Biochemist: The site's standout residue is a tyrosine, sharing a helical stretch with two methionines. The target is an archaeal (2Fe-2S)-binding protein, and the binder is a nanobody, numbered sequentially along its chain.

Target: MAKVYIINDDKWVDVPDGENLGKLDGQSSILFACHEGVCGSCLSHIVEGKENLEEPSDYEKQMLEMMGASEDQRLLCITKIKGGEVKVKQ

Starting nanobody: EVQLVESGGGLVQAGGSLRLFCAASGFTISDYTLAWLRQAPGKRREWVALISSDGTTYYADSVKDRFTISRDNAKNTVSLQMNSLKPEDTAIYFCARFSEEEELLWGQGTQVTVSS

The predicted pose of the binder on its target:
């Protein structure tokens, strides 16, 4: 089981290894909407554990660039966690 | 050849309405997420509205309750009804097809200008 620390909520959420972080929807205060990487609602900072996430796909890279995202931001709705621990904030 | 072609842009007074159309050719829109984005001079392209393949719609906060995105699978088109237009809505409006499995597809854009 991977674990995601939600800084906004000061809590950990368990997710299966390899799981899409869109699964956090409804389990934290992190906002989700389209789940397709287009609307940007799930854009979040990866504070710690970036190496435990799969690299962004070409699609995610294009979406992040279009949004002007910072180097430490990811679109959680299309981000997969390999395992281990990650800390995020919105 | 796959393409998206926008139309319906123009000059409109603040408070007015305009309807944009996006015609798809070379593919059928029914299985795709389609969206409208816009780019004002000197600013980066921002999303405006999207409609998922299942018909679910999402809107940017700045246009919520004023704009309506629709799809017509039989005509292979997507449209954007824009009501209560403001000068801040002035931009080039682009239609786009989003897919994680295929390349992103963009139209040429259509200019919308809202005068005060």
């Amino acid at each position: 089981m991977a674990k995601v620390y939600i800084i906004n909520d000061d809590k950990w959420v368990d997710v299966p290894d390899g799981e899409n972080l869109g699964k956090l929807d409804g389990q934290s205060s992190i906002l989700f909407a389209c789940h397709e990487g287009v609307c940007g609602s799930c854009l979040s900072h990866i504070v710690e554990g970036k190496e435990n996430l799969e690299e962004p796909s070409d699609y995610e890279k294009q979406m992040l660039e279009m949004m002007g995202a910072s180097e430490d931001q990811r679109l959680l709705c299309i981000t997969k966690i390999k395992g281990g621990e990650v800390k995020v904030k919105q | 050849e796959v393409q998206l072609v926008e139309s319906g842009g123009g000059l409109v007074q603040a408070g007015g309405s305009l309807r944009l159309f996006c015609a798809a050719s070379g593919f059928t829109i029914s299985d795709y997420t389609l969206a409208w984005l816009r780019q004002a001079p000197g600013k980066r392209r921002e999303w405006v509205a999207l409609i998922s393949s299942d018909g679910t719609t999402y809107y940017a906060d700045s246009v919520k309750d004023r704009f309506t995105i629709s799809r017509d699978n039989a005509k292979n088109t997507v449209s954007l009804q824009m009501n209560s237009l403001k000068p801040e809505d002035t931009a080039i409006y682009f239609c786009a097809r989003f897919s994680e499995e295929e390349e992103l597809l963009w139209g040429q854009g259509t200019q919308v200008t809202v005068s005060s």

Structural biologist: That's the target's Tyr59, with Met63 and Met66, and a loop spanning Ala33 to Cys39 adds more of the site. Every structure and binding change here is computed, not measured.

Biochemist: What does Y58P/F98L do to the starting design?

Structural biologist: In CDR2, Tyr58 rests on target Ala33 and Cys34, hydrogen-bonding to the alanine's backbone. In CDR3, Phe98 touches target Val38, Tyr59, Met63 and Met66. The mutant is expected to bind far less well, and has no reliable pose. Losing either aromatic ring could be responsible.

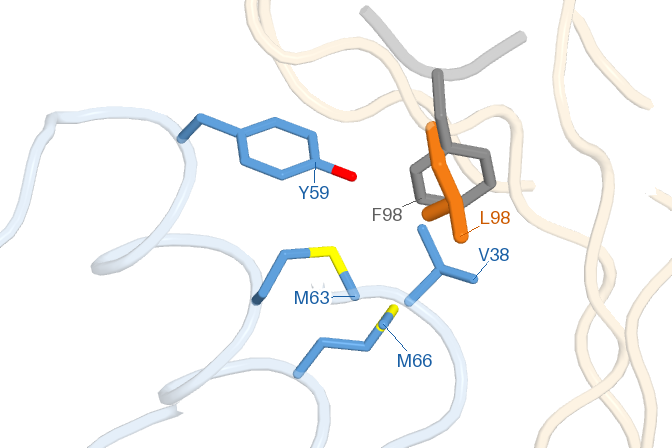
F98L near Val38, Tyr59, Met63 and Met66, with the old side chain gray, the new orange and the target blue. Only one of the repeated predictions is pictured each time, with dashes for its possible hydrogen bonds; the description keeps to bonds found in a majority of the models.

Biochemist: And F98H/L104V?

Structural biologist: Leu104, also in CDR3, lies against target Tyr59, Gln62 and Met63, sharing Phe98's patch. This is predicted to bind far worse than the working design, with no dependable pose. Polar histidine and shorter valine may cover that greasy surface poorly.

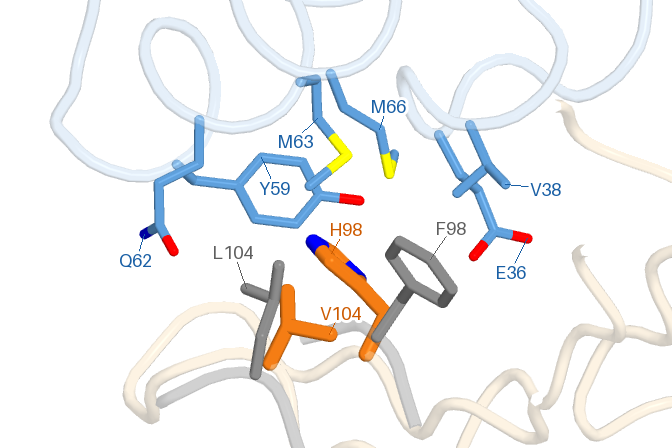
F98H/L104V laid onto the earlier pose, near Val38, Tyr59 and Met63.

Biochemist: How does Y58F/S99L affect affinity?

Structural biologist: Tyr58 contacts the target loop, while CDR3's Ser99 only grazes target Tyr59. Predicted affinity falls steeply, and placement becomes uncertain. I can't separate the lost hydroxyl from the added bulk.

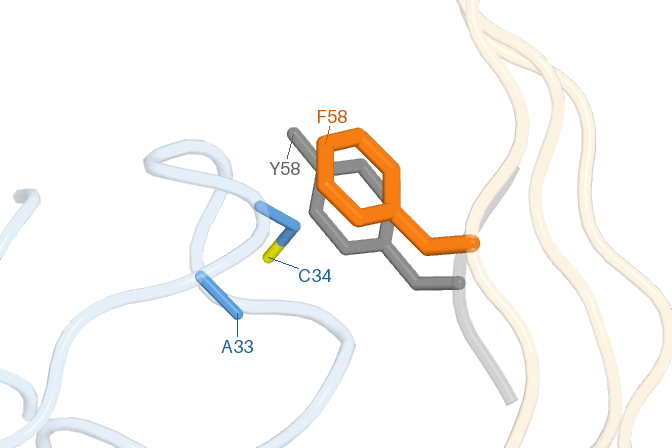
Y58F beside Ala33 and Cys34.

Biochemist: Does S99Q/E100G tighten or loosen binding?

Structural biologist: Ser99's neighbor, Glu100, leans on target Tyr59. Much loosened, by the look of the model, which settles on no pose. Glycine removes that side chain and may make CDR3 floppier, though the glutamine could also matter.

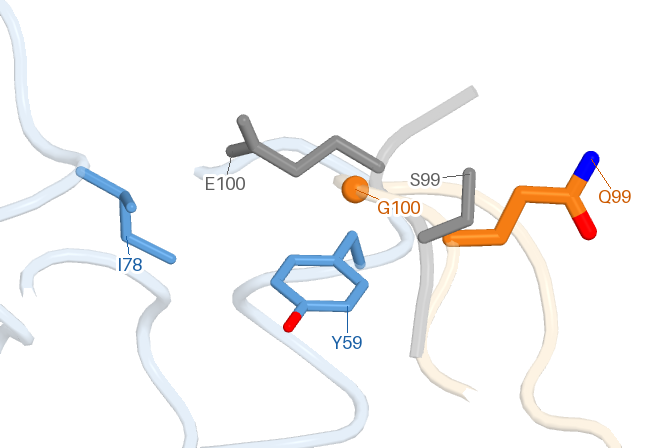
S99Q/E100G laid onto the earlier pose, near Tyr59 and Ile78.

Biochemist: Suppose I introduce L50S/L104K?

Structural biologist: CDR2's Leu50 covers target Cys34 and Val38, and Leu104 meets the helix. Expected binding drops sharply, without a trustworthy pose. Both changes put polar groups on largely nonpolar surfaces, a plausible cost.

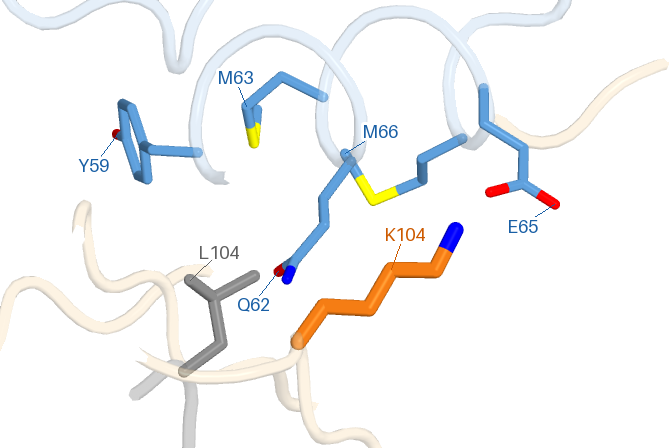
L104K near Tyr59, Gln62 and Met63.

Biochemist: How about L50Q/F98L?

Structural biologist: Both original residues touch target Val38. The mutant is modelled as binding much less well, again with no firm pose. Thinner hydrophobic cover around that valine is a possible cause.

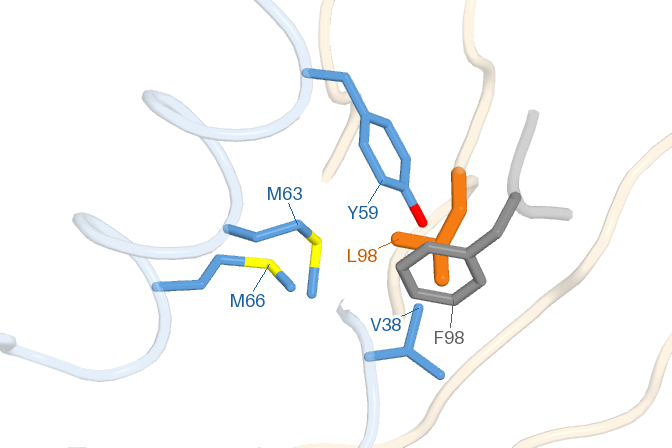
F98L facing Val38, Tyr59, Met63 and Met66.

Biochemist: How does S99V alone compare?

Structural biologist: The serine hardly reaches target Tyr59. The mutant is predicted to bind far worse, and can't be placed confidently. Contacts don't explain that; perhaps CDR3's shape depends on a small or polar residue here.

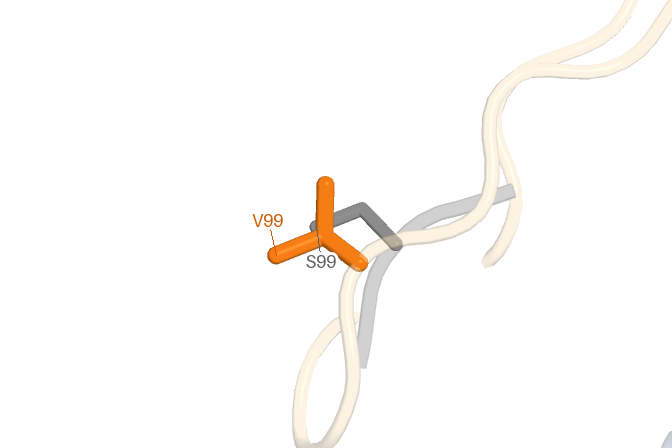
S99V, with no target residue close enough to draw.

Biochemist: What is the effect of E100L?

Structural biologist: Glu100 sits against target Tyr59. Computed affinity decreases. Leucine still touches that ring, so the contacts leave the loss unexplained, but hydrophobicity alone seems insufficient.

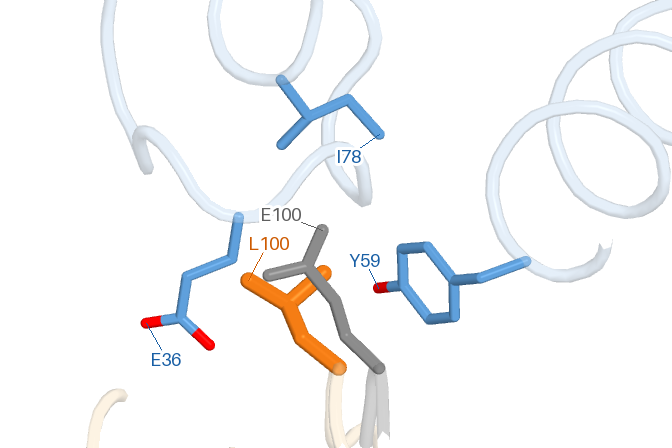
E100L near Glu36, Tyr59 and Ile78.

Biochemist: And S99L by itself?

Structural biologist: It replaces the serine brushing target Tyr59. Binding looks greatly loosened in the prediction, with no credible pose. This change could therefore account for the Y58F/S99L result, leaving the value of Tyr58's hydroxyl unknown.

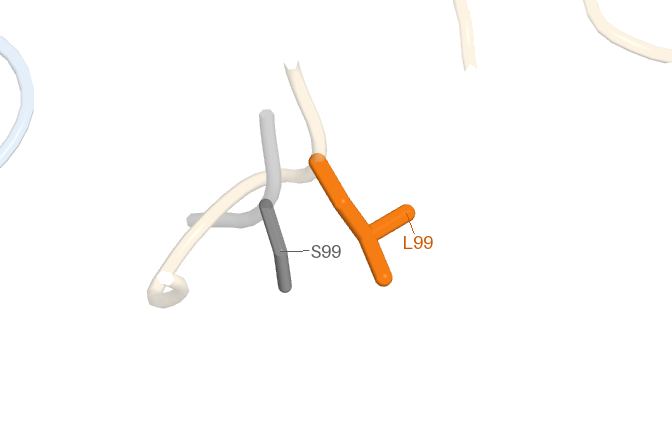
S99L, with no target residue near enough to show.

Biochemist: What happens with L50Y/F98L?

Structural biologist: Leu50 touches the target loop, and Phe98 spans loop and helix. Predicted binding drops a long way, and the pose is unresolved. Tyrosine may crowd the loop, but F98L has never appeared alone, so blame is uncertain.

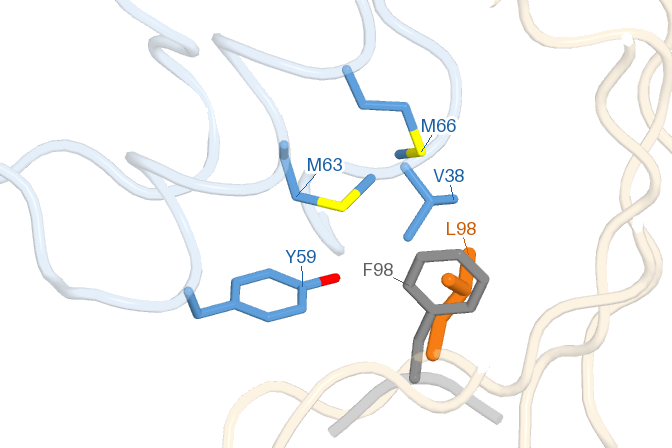
F98L alongside Val38, Tyr59, Met63 and Met66.

Biochemist: How well does S52D/L104I bind?

Structural biologist: CDR2's Ser52 hydrogen-bonds to target Glu36, and Leu104 contacts Tyr59, Gln62 and Met63. It's expected to bind about as well as before, so the working design stays. Asp52 puts negative charge near Glu36, while Ile104 keeps Tyr59 and Gln62 but loses Met63. Both changes may be tolerated, or one may offset the other.

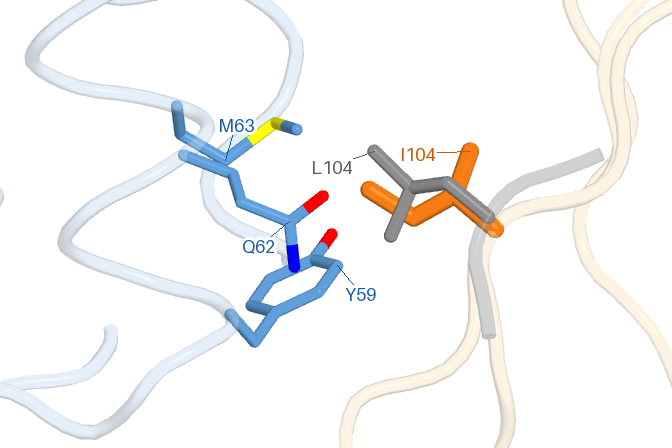
L104I beside Tyr59, Gln62 and Met63.

Biochemist: How does S99F compare?

Structural biologist: Again the starting point is a glancing contact with target Tyr59. It's predicted to bind far worse, lacking a convincing pose. Every replacement here has been larger than serine, which suggests little room within CDR3.

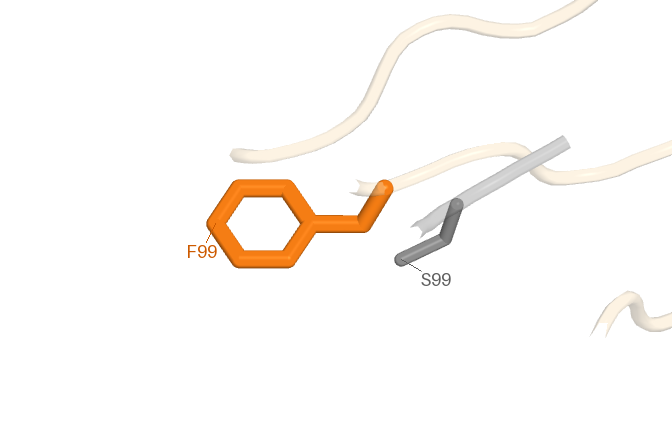
S99F, with no target residue within drawing range.

Biochemist: What does L50W/L104I do to affinity?

Structural biologist: These leucines meet the target's loop and helix, respectively. Modelled affinity plunges, and no pose holds up. L104I appeared tolerable alongside S52D, so I suspect tryptophan is too bulky against Cys34 and Val38.

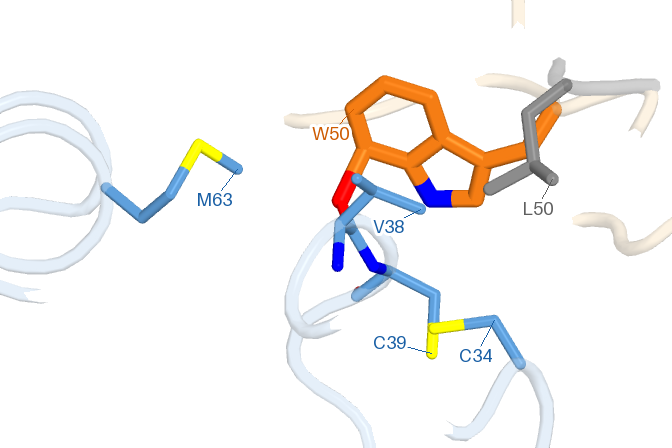
L50W near Cys34, Val38, Cys39 and Met63.

Biochemist: Does S52K tighten or loosen it?

Structural biologist: Ser52 has that hydrogen bond to target Glu36. Tightened, going by the model, and this becomes the working design. Lys52 lies along Glu36, forms a salt bridge with it and hydrogen-bonds to the backbone of Cys34. Its length and positive charge likely let it serve both partners.

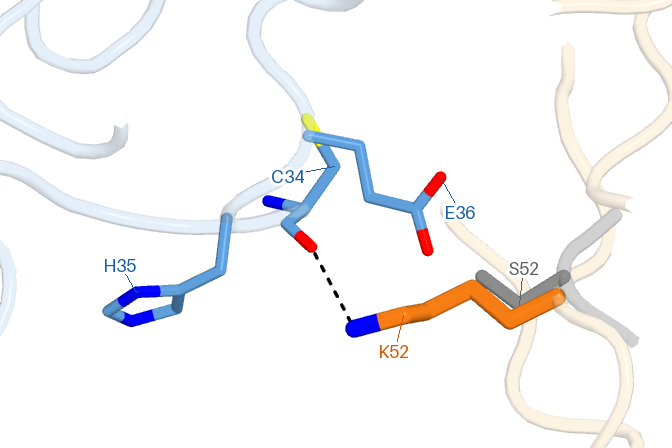
S52K beside Cys34, His35 and Glu36.

Biochemist: And if I add F98L/L104I to that?

Structural biologist: In this design both old residues touch target Tyr59 and Met63, and Phe98 also reaches Val38. Predicted binding increases, so both changes stay. Leu98 retains only Val38, and Ile104 only Tyr59. Elsewhere, binder Arg45 gains target Met66, Glu100 gains Ile78, and Trp47 gains Val38 while losing its hydrogen bond to the Cys39 backbone. The interface seems to resettle, though neither change can take sole credit. F98L's earlier losses evidently depended on context.

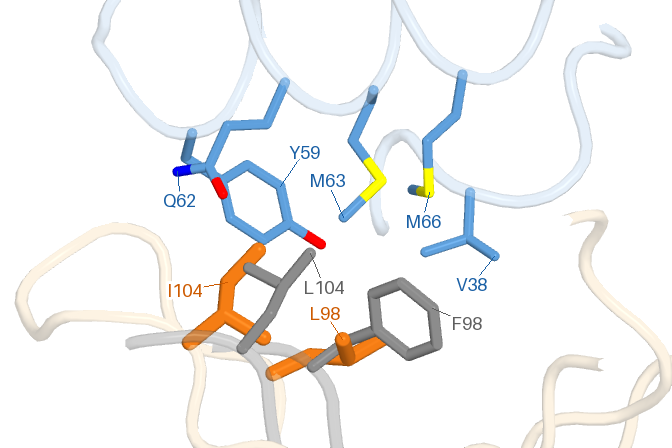
F98L/L104I near Val38, Tyr59, Gln62, Met63 and Met66.

Biochemist: What about L34I/E100P?

Structural biologist: The binder's Leu34, in CDR1, has no steady target contact, while Glu100 now touches target Tyr59 and Ile78. The mutant is predicted to bind better than before, and both changes carry forward. Pro100 keeps those partners and adds Glu36; Ile34 still makes no lasting contact. Binder Leu98 picks up Met63, and Leu50 leaves Val38. Proline may stiffen CDR3 and remove an acid near Glu36, but Ile34 could contribute indirectly.

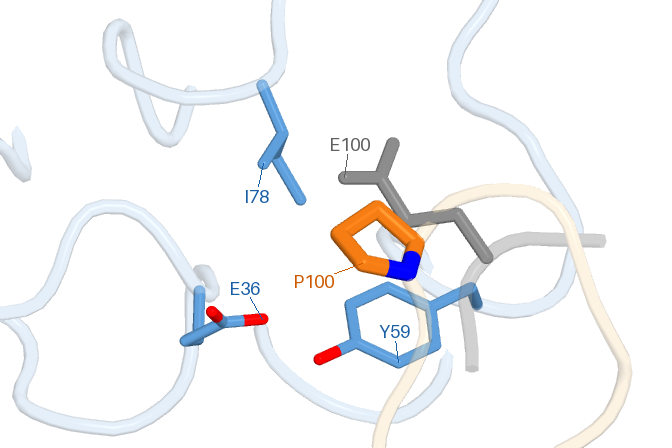
E100P among Glu36, Tyr59 and Ile78.

Biochemist: How does the reversal K52S compare?

Structural biologist: Lys52 holds target Glu36 and the Cys34 backbone. The mutant is predicted to bind far worse than the working design. Serine scarcely reaches Glu36, and Leu50 regaining Val38 doesn't compensate. The lysine's polar contacts apparently matter greatly here.

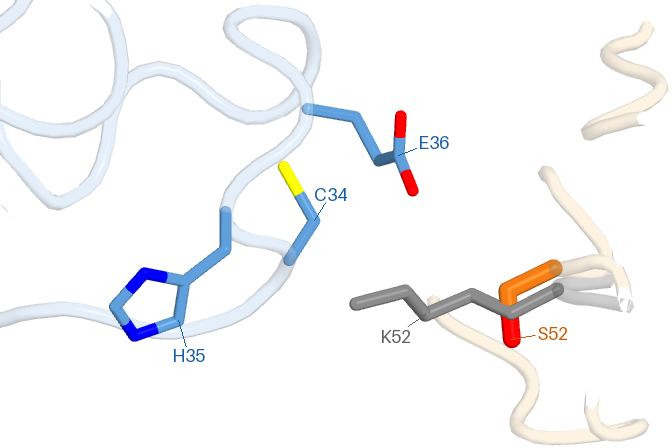
K52S near Cys34, His35 and Glu36.

Biochemist: And the effect of K52R?

Structural biologist: It replaces the same lysine bridging target Glu36 and Cys34. Expected affinity decreases, though less than with serine. Arginine keeps the backbone hydrogen bond but loses the packing and salt bridge with Glu36, so geometry probably matters as well as charge.

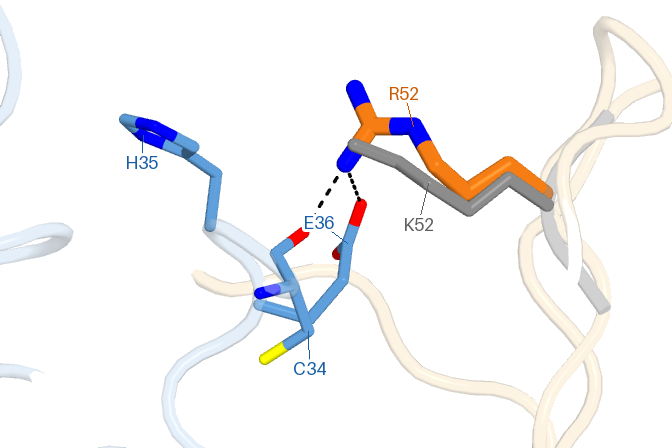
K52R beside Cys34, His35 and Glu36.

Biochemist: Is binding tighter or looser with Y58Q/L98F?

Structural biologist: Tyr58 still engages target Ala33 and Cys34, and Leu98 touches Val38, Tyr59 and Met63. Far looser, as modelled, with no reliable pose. Glutamine may not replace the ring's packing, or phenylalanine may no longer fit.

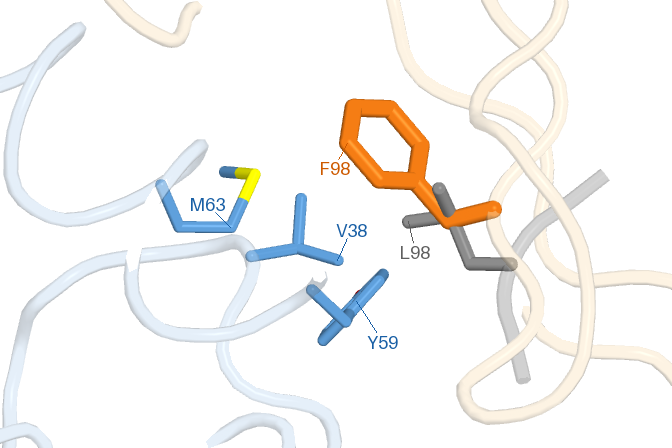
L98F near Val38, Tyr59 and Met63.

Biochemist: Which design comes out best?

Structural biologist: The one carrying L34I/S52K/F98L/E100P/L104I. It's predicted to bind far better than the start, with a confidently modelled interface.

Its sequence: EVQLVESGGGLVQAGGSLRLFCAASGFTISDYTIAWLRQAPGKRREWVALIKSDGTTYYADSVKDRFTISRDNAKNTVSLQMNSLKPEDTAIYFCARLSPEEEILWGQGTQVTVSS

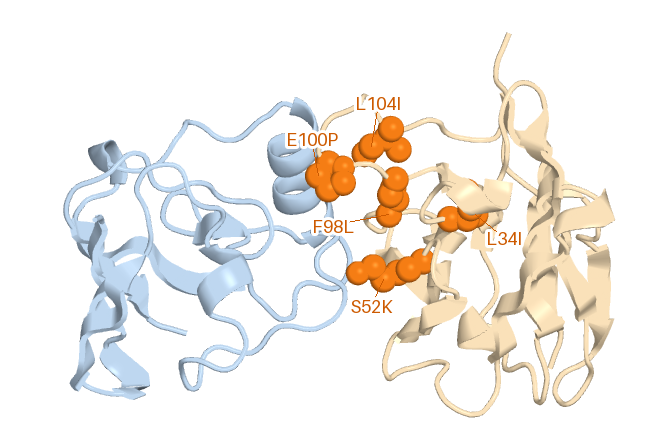
The final complex, target pale blue and binder pale orange, with changed side chains as orange spheres.

Biochemist: So what does this target want?

Structural biologist: At the target's loop, the predictions favor lysine at binder position 52, pairing with Glu36 and the Cys34 backbone, while binder Thr33 also hydrogen-bonds to Glu36. They favor keeping Leu50 and Tyr58 against Cys34, although neither was changed alone.

Around target Tyr59, they favor compact nonpolar side chains in combination: Leu98, Pro100 and Ile104. The binder's framework completes the interface, with Trp47 on target Val38 and Cys39, Leu37 and Arg45 on Met66, and Arg44 hydrogen-bonding to the Glu65 backbone.

They argue against enlarging Ser99, replacing Lys52 with serine or arginine, and putting leucine at 100. With less certainty, since those changes came in pairs, avoid polar or bulky residues at 50 and polar ones at 98 and 104.